Scientist: What surface does this nanobody cover on the thioredoxin domain of Haemophilus influenzae DsbD, the thiol:disulfide interchange protein?

The target is: TTTQSAVENMPVSQVKFKQIKNTEELDRTLAENPHSIAMLDLYADWCVACKEFEKLTFSDPQVQQQFQNILLLQVNMTKNSPENKALMERFNVMGLPTILFFDQQNNEIQGSRVTGFMDADAFSNWLKALH

The starting binder is: QVQLQESGGGLVQAGGSLRLSCAASGRTSSIRYMGWFRQAPGKEREFVATVDVKTDFPVYADFVKGRFTLSRDNAKNMVYLQMNSLKPEDTAVYYCGAETSSYSGGFNARFTYWGQGTQVTVSS

Modelled complex:
């Protein structure tokens, strides 16, 4: 096995994302955020770039270390449910992958939205700039 | 632009195999994702398998369950779908798709460029 095989199914260092089903759950969860920043990752099972984010970017140790200080939320957009449509409309989401960042007042941080794949170095720098 | 041409469809008995091919031409260096989609009569087009052509990272629909394998030949700008253990439910027109952006308004696996499709019919 290569060093990279540990990344494929490695249980080590992976911060868990809270799965969010709808806008009401999102609002409650943001209101209880113990950190200064929350991150909402919109993904789908058919989204190649989303899967690349998970395997190549989120798994990176530098990104994982920064995740320790961020409330991590995910929404599975695989199905076109009424709940998913409401979330897309609320945030004017036009495509995937889309990552949203929220401040301590639960407002989206201006200019912080990520659309499209970023590698681990770029994403780590993006996270640092939010603080 | 990008032009896509599928081939390899046909009639096969349940349990059999087919290999679909997709040839890309035109501005092929701009392609980021390529893949296969299918549409059965009375149903919407659905995602089958796609690949990031820069990283060779593949994604398969759940119904594939290891039966189909996507592969590429970069020198020939070809993408293939090896379809094994075929079932009557796999009967559909199979389309090759291509996309040039890592972000698009293409929810539900919509791509910008499409081939004309190739018929796959699986008989019992």
């Amino acid at each position: 096995t290569t060093t990279q095989s540990a990344v494929e199914n490695m249980p080590v260092s992976q911060v868990k994302f809270k799965q969010i089903k709808n806008t009401e759950e999102l609002d409650r969860t943001l209101a209880e955020n113990p950190h200064s920043i929350a991150m909402l990752d919109l993904y789908a099972d058919w989204c190649v770039a989303c899967k690349e984010f998970e395997k190549l970017t989120f798994s990176d140790p530098q990104v994982q270390q920064q995740f320790q200080n961020i409330l991590l939320l995910q929404v599975n957009m695989t199905k076109n449910s009424p709940e998913n449509k409401a979330l897309m409309e609320r945030f004017n989401v036009m495509g995937l992958p889309t990552i949203l960042f929220f401040d301590q007042q639960n407002n989206e941080i201006q200019g912080s939205r990520v659309t499209g794949f970023m590698d681990a170095d770029a994403f780590s720098n993006w996270l640092k700039a939010l603080h | 632009q990008v032009q896509l041409q599928e081939s390899g469809g046909g009639l096969v008995q349940a349990g059999g195999s087919l290999r679909l091919s997709c040839a890309a031409s035109g501005r092929t260096s701009s392609i980021r994702y390529m893949g296969w989609f299918r549409q059965a009569p009375g149903k919407e087009r659905e995602f089958v398998a796609t690949v990031d052509v820069k990283t060779d990272f593949p994604v398969y629909a759940d119904f594939v369950k290891g039966r189909f394998t996507l592969s590429r030949d970069n020198a020939k700008n070809m993408v293939y779908l090896q379809m094994n253990s075929l079932k009557p439910e796999d009967t559909a027109v199979y389309y090759c798709g291509a996309e040039t952006s890592s972000y698009s308004g293409g929810f539900n696996a919509r791509f910008t460029y499409w081939g004309q499709g190739t018929q796959v019919t699986v008989s019992s």

Colleague: The site spans target loops around Trp46, Asn80, Met94 to Pro97 and Thr115, plus helical residues including Val48, Lys51, Glu52 and Met88. Numbering is sequential along each chain, with no antibody scheme. Every structure and binding outcome here is computed, not measured.

Scientist: What is your verdict on the binder mutant with Tyr33→Arg and Ala109→Val?

Colleague: Very unfavourable; predicted binding drops sharply. In CDR1, Tyr33 rests against target Val48, while Ala109 in CDR3 only grazes target Trp46. A charge may suit that valine poorly, but the mutant has no reliable pose to inspect.

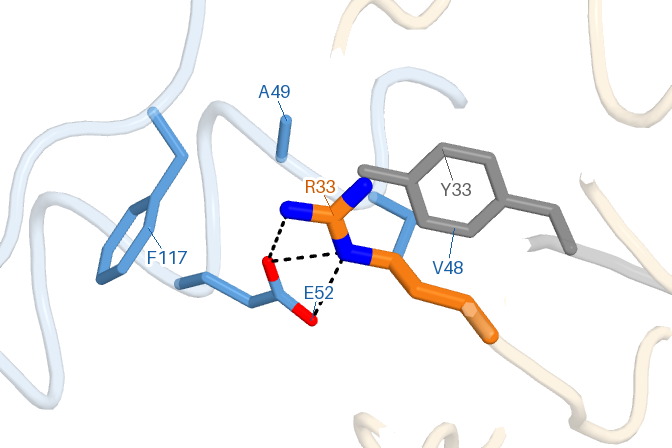
Tyr33→Arg near target Val48, Ala49 and Glu52, with the old side chain gray, the new one orange and target residues blue. The close-ups each come from a single predicted structure, whose polar contacts are dashed; the description keeps to bonds found in a majority of the models.

Scientist: Do Tyr33→Gln and Tyr103→Lys make the binder stickier?

Colleague: No, it is predicted to be far less sticky. Tyr103 in CDR3 lies against target Gly95, Leu96, Pro97 and Thr115 and hydrogen-bonds to the Gly95 backbone. The new contacts are uncertain, but trading both rings for flexible polar chains probably sacrifices packing.

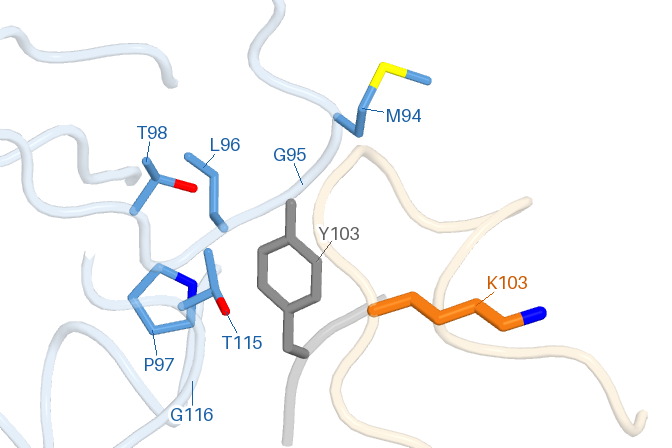
Tyr103→Lys, overlaid on the earlier pose, beside target Gly95, Leu96, Pro97 and Thr115.

Scientist: Could you check whether Tyr33→Phe with Tyr103→Glu gives the target a stronger partner?

Colleague: A weaker one, by prediction, and its placement is unclear. Phenylalanine keeps a ring that could meet target Val48, whereas glutamate brings charge to the uncharged patch around target Leu96. That suggests a cause without isolating it.

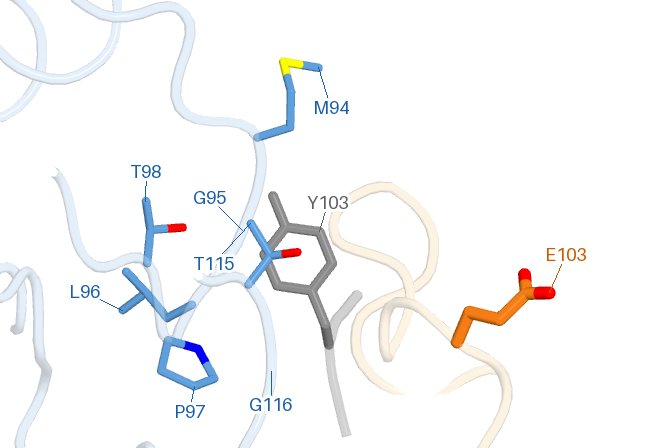
Tyr103→Glu, overlaid on the earlier pose, beside target Gly95, Leu96, Pro97 and Thr115.

Scientist: How would you judge Tyr103→Asn with Gly106→Trp?

Colleague: Neutral; modelled binding is about flat, so the starting design remains the current lead. Asn103 keeps target Leu96 and bonds to the Thr115 backbone, giving up the tyrosine's hold on Gly95 and Pro97. Binder position 106 goes from brushing target Trp46 to lying against Met94 and Gly95, so gains may offset losses.

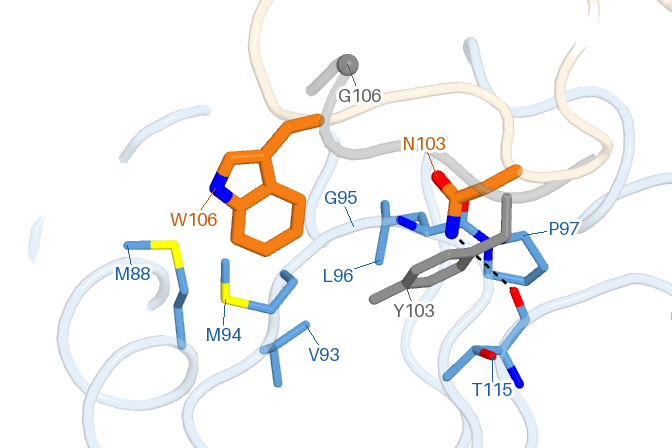
Tyr103→Asn and Gly106→Trp with target Met94, Gly95, Leu96 and Thr115.

Scientist: Is the binder stickier with Tyr103→Ile and Ser104→Gln?

Colleague: Yes, stickier in the prediction, and this becomes the current lead. Ile103 loses the tyrosine's hydrogen bond but fits against target Met94, Gly95, Leu96 and Thr115. Where Ser104 hardly reaches the target, Gln104 leans on its Trp46, bonds to its Val48 backbone and pairs backbone to backbone with its Leu96. Glutamine's longer reach plausibly helps. Binder Thr50, Phe107 and Arg110 also gain contacts with target Val48, Lys85 and Trp46, respectively.

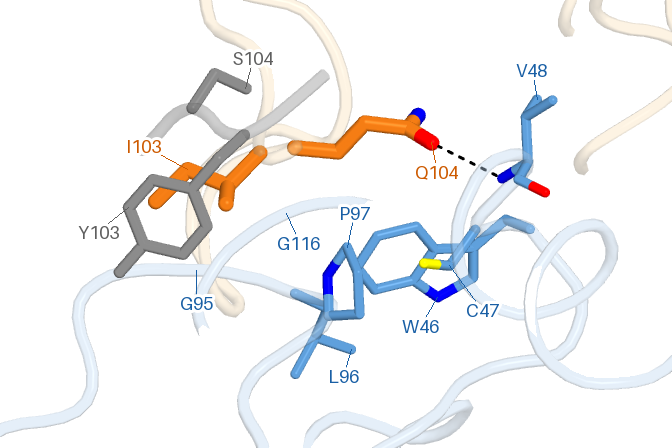
Tyr103→Ile and Ser104→Gln with target Trp46, Val48, Gly95 and Leu96.

Scientist: Would Arg32→Asn and Asp52→Tyr make a stronger partner than the current lead?

Colleague: No, a much weaker one is expected. Binder Arg32 now only skims target Glu52, while binder Asp52 in CDR2 presses against that like charge. Removing the repulsion sounds helpful, but tyrosine may be too bulky. Without a dependable pose, that remains a guess.

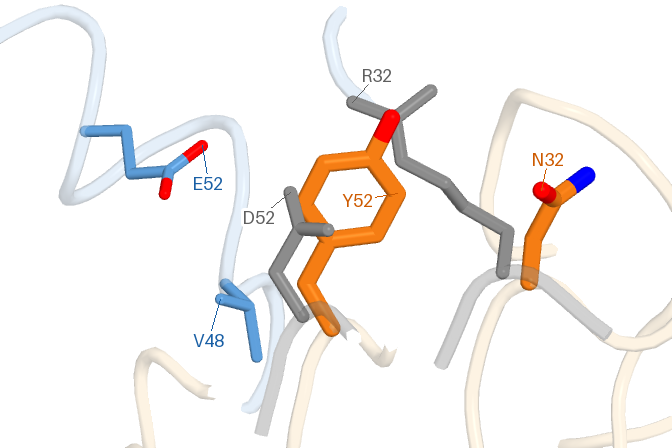
Asp52→Tyr and Arg32→Asn near target Val48 and Glu52.

Scientist: What verdict do Phe57→Leu and Val59→Leu get?

Colleague: Strongly unfavourable; computed binding plunges. In CDR2, Phe57 lies across target Lys51, Glu52 and Lys55, and Val59 meets target Val48 and Lys51. The mutant cannot be placed confidently. Both leucines remain hydrophobic, so shape probably matters along this helix.

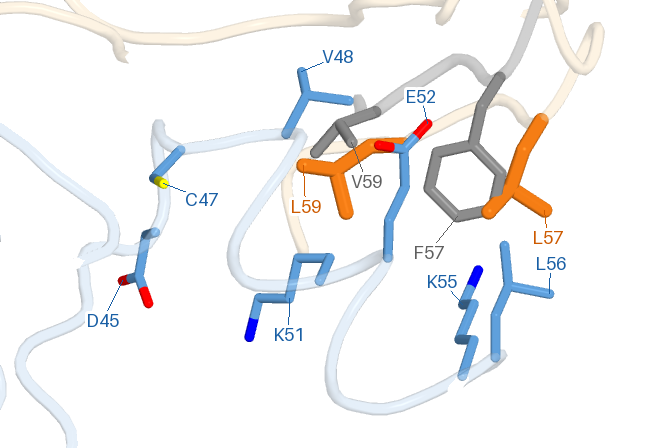
Val59→Leu and Phe57→Leu with target Val48, Lys51, Glu52 and Lys55.

Scientist: Do Gly106→Leu and Ala109→Gly add stickiness?

Colleague: Yes, the mutant is modelled as stickier and becomes the current lead. Gly106 offers only glancing contact, whereas Leu106 nestles among target Trp46, Met77, Met88, Val93, Met94, Gly95 and Leu96, with a backbone hydrogen bond to the Met94 backbone. Filling that greasy pocket is the likely benefit, since binder position 109 makes no lasting contact either way. Binder Arg110 gains a hydrogen bond to target Asn80, while Ile103 lets go of target Met94.

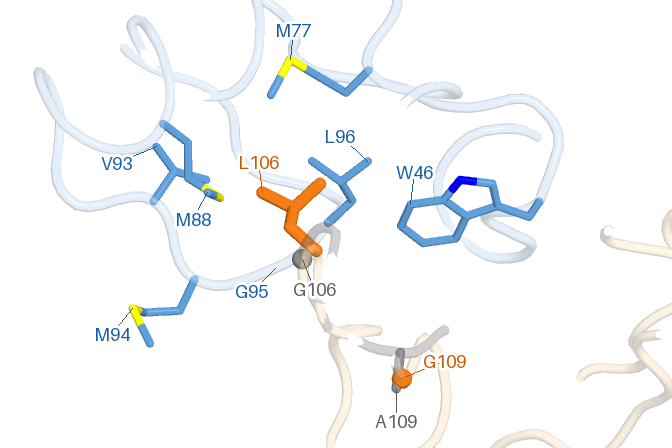
Gly106→Leu and Ala109→Gly with target Trp46, Met77, Met88 and Met94.

Scientist: Does the target get a stronger partner from Phe107→Pro and Phe111→Pro?

Colleague: Yes, a far stronger one by prediction, so both edits join the current lead. Binder position 107 leaves target Met88 and Met94 for Asn80, and 111 has no steady contact before or after. Binder Gln104 adds a bond to the target's Trp46 backbone, but Arg110 loses its hold on target Trp46 and Asn80. These contacts hardly explain so large a gain; proline may stiffen CDR3 in a useful shape.

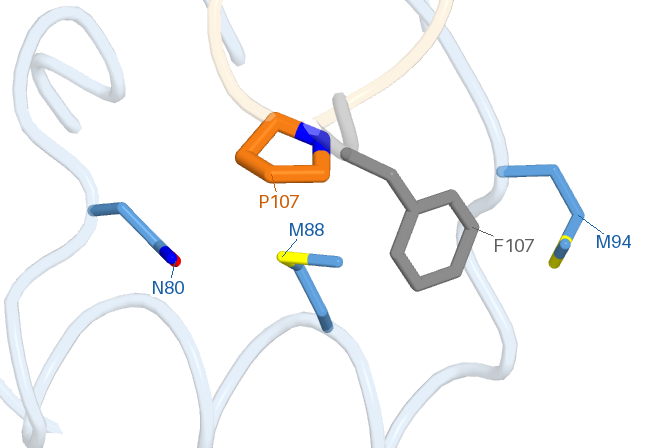
Phe107→Pro with target Asn80, Met88 and Met94.

Scientist: How do you rate Leu106→Trp with Gly109→Tyr?

Colleague: Very unfavourable; predicted binding falls steeply. Trp106 keeps the backbone bond to target Met94 and adds one to Met77, but its packing shifts from the target's Val93 to Leu96 stretch toward Asn80, Asn84 and Lys85. It may be too large to sit as leucine does. New packing by binder Tyr109 on target Trp46, and Gln104 on target Cys47, does not compensate.

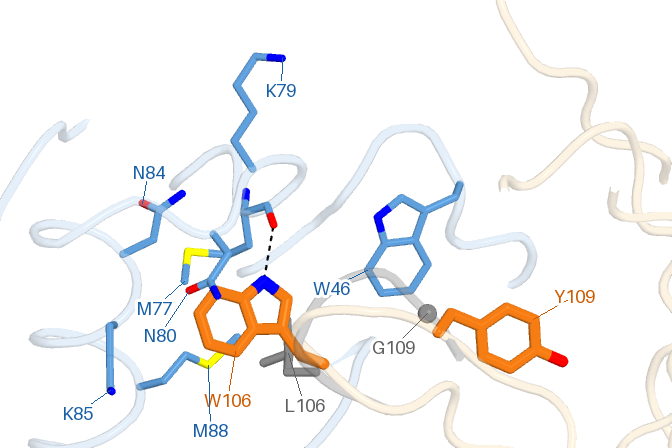
Leu106→Trp and Gly109→Tyr with target Trp46, Met77, Asn80 and Lys85.

Scientist: Are Tyr33→Ile and Gln104→Pro a stickier combination?

Colleague: No, far less sticky as computed, with no trustworthy pose. Proline has neither glutamine's side-chain amide nor a backbone NH, which could undo the bonds to target Trp46, Val48 and Leu96. Losing the binder's Tyr33 ring beside target Val48 may also contribute.

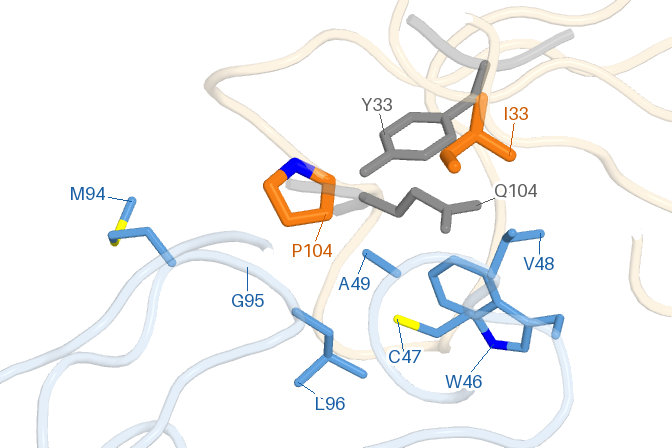
Gln104→Pro and Tyr33→Ile with target Trp46, Val48 and Leu96.

Scientist: Could you check whether Ser102→Asn and Pro107→Leu yield a stronger partner?

Colleague: They yield a much weaker predicted partner. Binder Ser102 lightly touches target Pro97, Thr115 and Gly116, and Pro107 sits against target Asn80. The new contacts are unresolved; asparagine might crowd the edge, or leucine might loosen the loop.

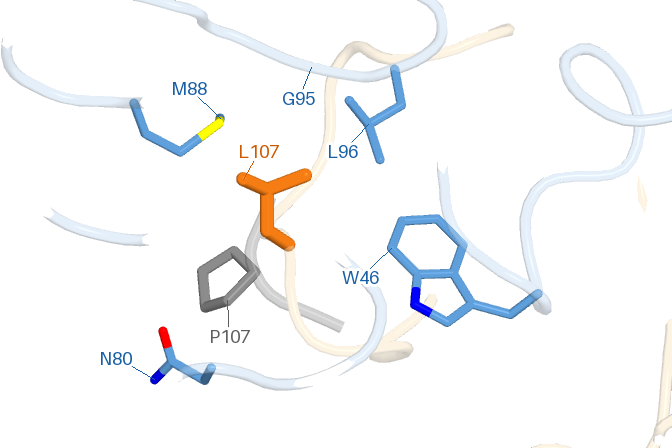
Pro107→Leu with target Trp46, Asn80 and Met88.

Scientist: What is the verdict on Tyr33→Arg with Ile103→Val?

Colleague: Unfavourable; modelled binding goes down. Arg33 still meets target Val48, and Val103 still meets target Gly95, Leu96 and Thr115, so the contacts do not explain it. The smaller valine may pack less fully, or arginine's charge may be costly.

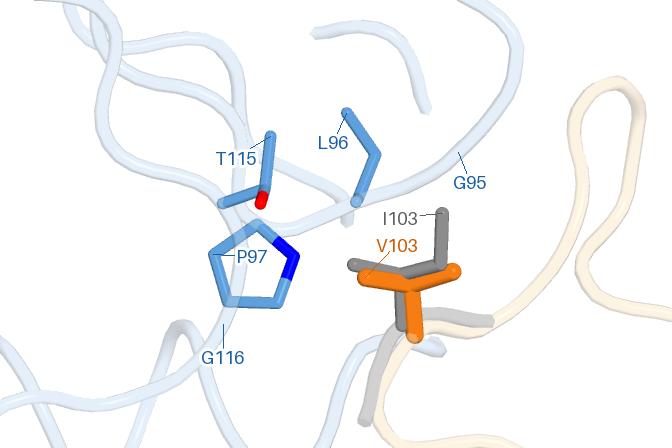
Ile103→Val with target Gly95, Leu96 and Thr115.

Scientist: Does the binder stick better with Ser102→Pro and Gln104→Gly?

Colleague: No, it is expected to stick far less well. Pro102 trades faint contacts around target Thr115 for another at Ala49. Gly104 retains the backbone pairing with target Leu96 but loses Trp46 and Val48. Binder Leu106 also loses target Met77, Val93 and its bond to Met94, suggesting that the disturbance spreads along the loop.

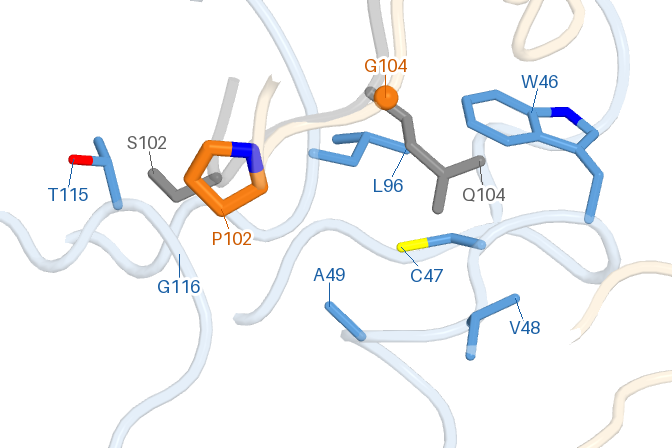
Gln104→Gly and Ser102→Pro with target Trp46, Val48, Ala49 and Leu96.

Scientist: Is the mutant with Val59→Phe and Ile103→Met a stronger partner?

Colleague: No, a weaker one in the prediction. Phe59 adds target Asp45 to Val48 and Lys51, and Met103 keeps isoleucine's neighbours. Binder Tyr33 gains target Ala49, and binder Asp62 escapes the like charge of target Asp45. Those apparent benefits leave the loss unexplained, though the branched originals may fit better.

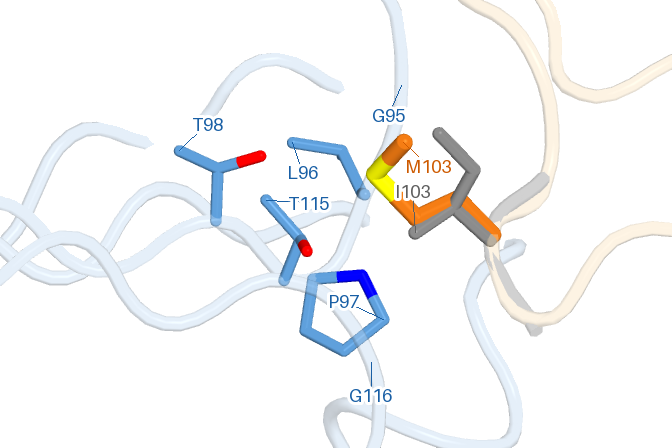
Ile103→Met with target Gly95, Leu96, Pro97 and Thr115.

Scientist: How would you judge Tyr33→Asp and Asn108→His?

Colleague: Strongly unfavourable; computed binding drops a long way. Asp33 scarcely reaches target Val48, while His108, like the asparagine, only brushes target Trp46 and Asn80. Binder Ile103 loses target Gly95, and Gln104 loses its bond to target Trp46. A short, charged side chain is probably poor cover for the valine.

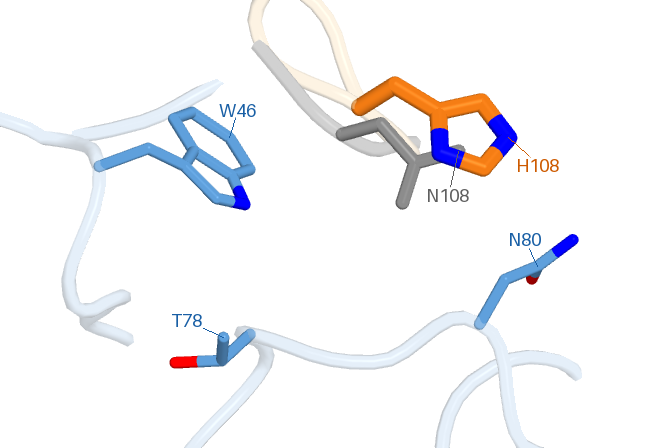
Asn108→His with target Trp46, Thr78 and Asn80.

Scientist: Do Asp52→Ile and Pro107→His make it stickier?

Colleague: No, much less sticky by prediction. Ile52 removes the repulsion with target Glu52 and reaches Val48, and binder Gln104 gains target Cys47 and a bond to the Ala49 backbone. However, His107 only grazes target Asn80, and binder Leu106 loses target Trp46, Met77 and Val93. Removing the proline may unseat the neighbouring leucine.

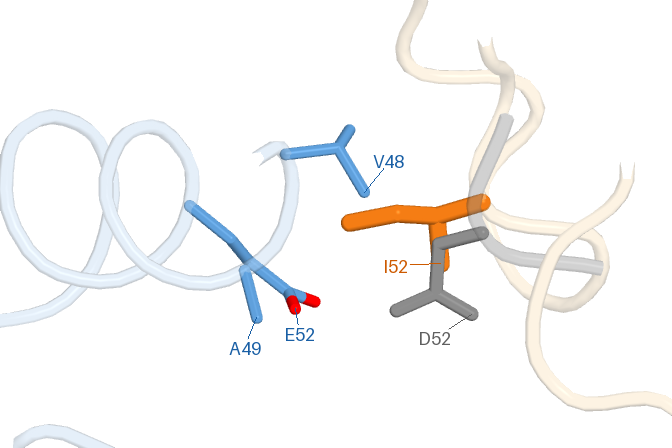
Asp52→Ile with target Val48, Ala49 and Glu52.

Scientist: Which design comes out best overall?

Colleague: The one carrying Tyr103→Ile, Ser104→Gln, Gly106→Leu, Phe107→Pro, Ala109→Gly and Phe111→Pro. It is predicted to bind far better than the start, with a confidently modelled interface.

Its sequence is: QVQLQESGGGLVQAGGSLRLSCAASGRTSSIRYMGWFRQAPGKEREFVATVDVKTDFPVYADFVKGRFTLSRDNAKNMVYLQMNSLKPEDTAVYYCGAETSSIQGLPNGRPTYWGQGTQVTVSS

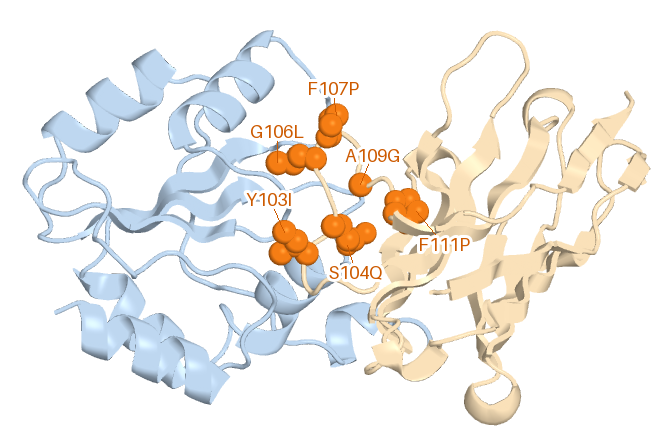
The whole final complex, with the target pale blue, the binder pale orange and side chains that differ from the start as orange spheres.

Scientist: So what does this target want from a binder?

Colleague: The predictions favour a CDR3 with branched, hydrophobic Ile103 against target Gly95, Leu96 and Thr115, a Gln104 amide reaching the target backbone around Trp46 and Val48, and Leu106 filling the methionine-lined pocket. Binder prolines at 107 and 111 may hold that arrangement. They also favour keeping binder Tyr33 and Val59 against target Val48, and aromatic Phe57 along the helix. Binder Thr55 bonds to target Glu52, though no edit tests it.

Since the edits come in pairs, individual credit is an inference. Still, the predictions argue against charge at binder positions 33 and 103, glycine or proline at 104, enlarging Leu106 to tryptophan, and replacing Pro107.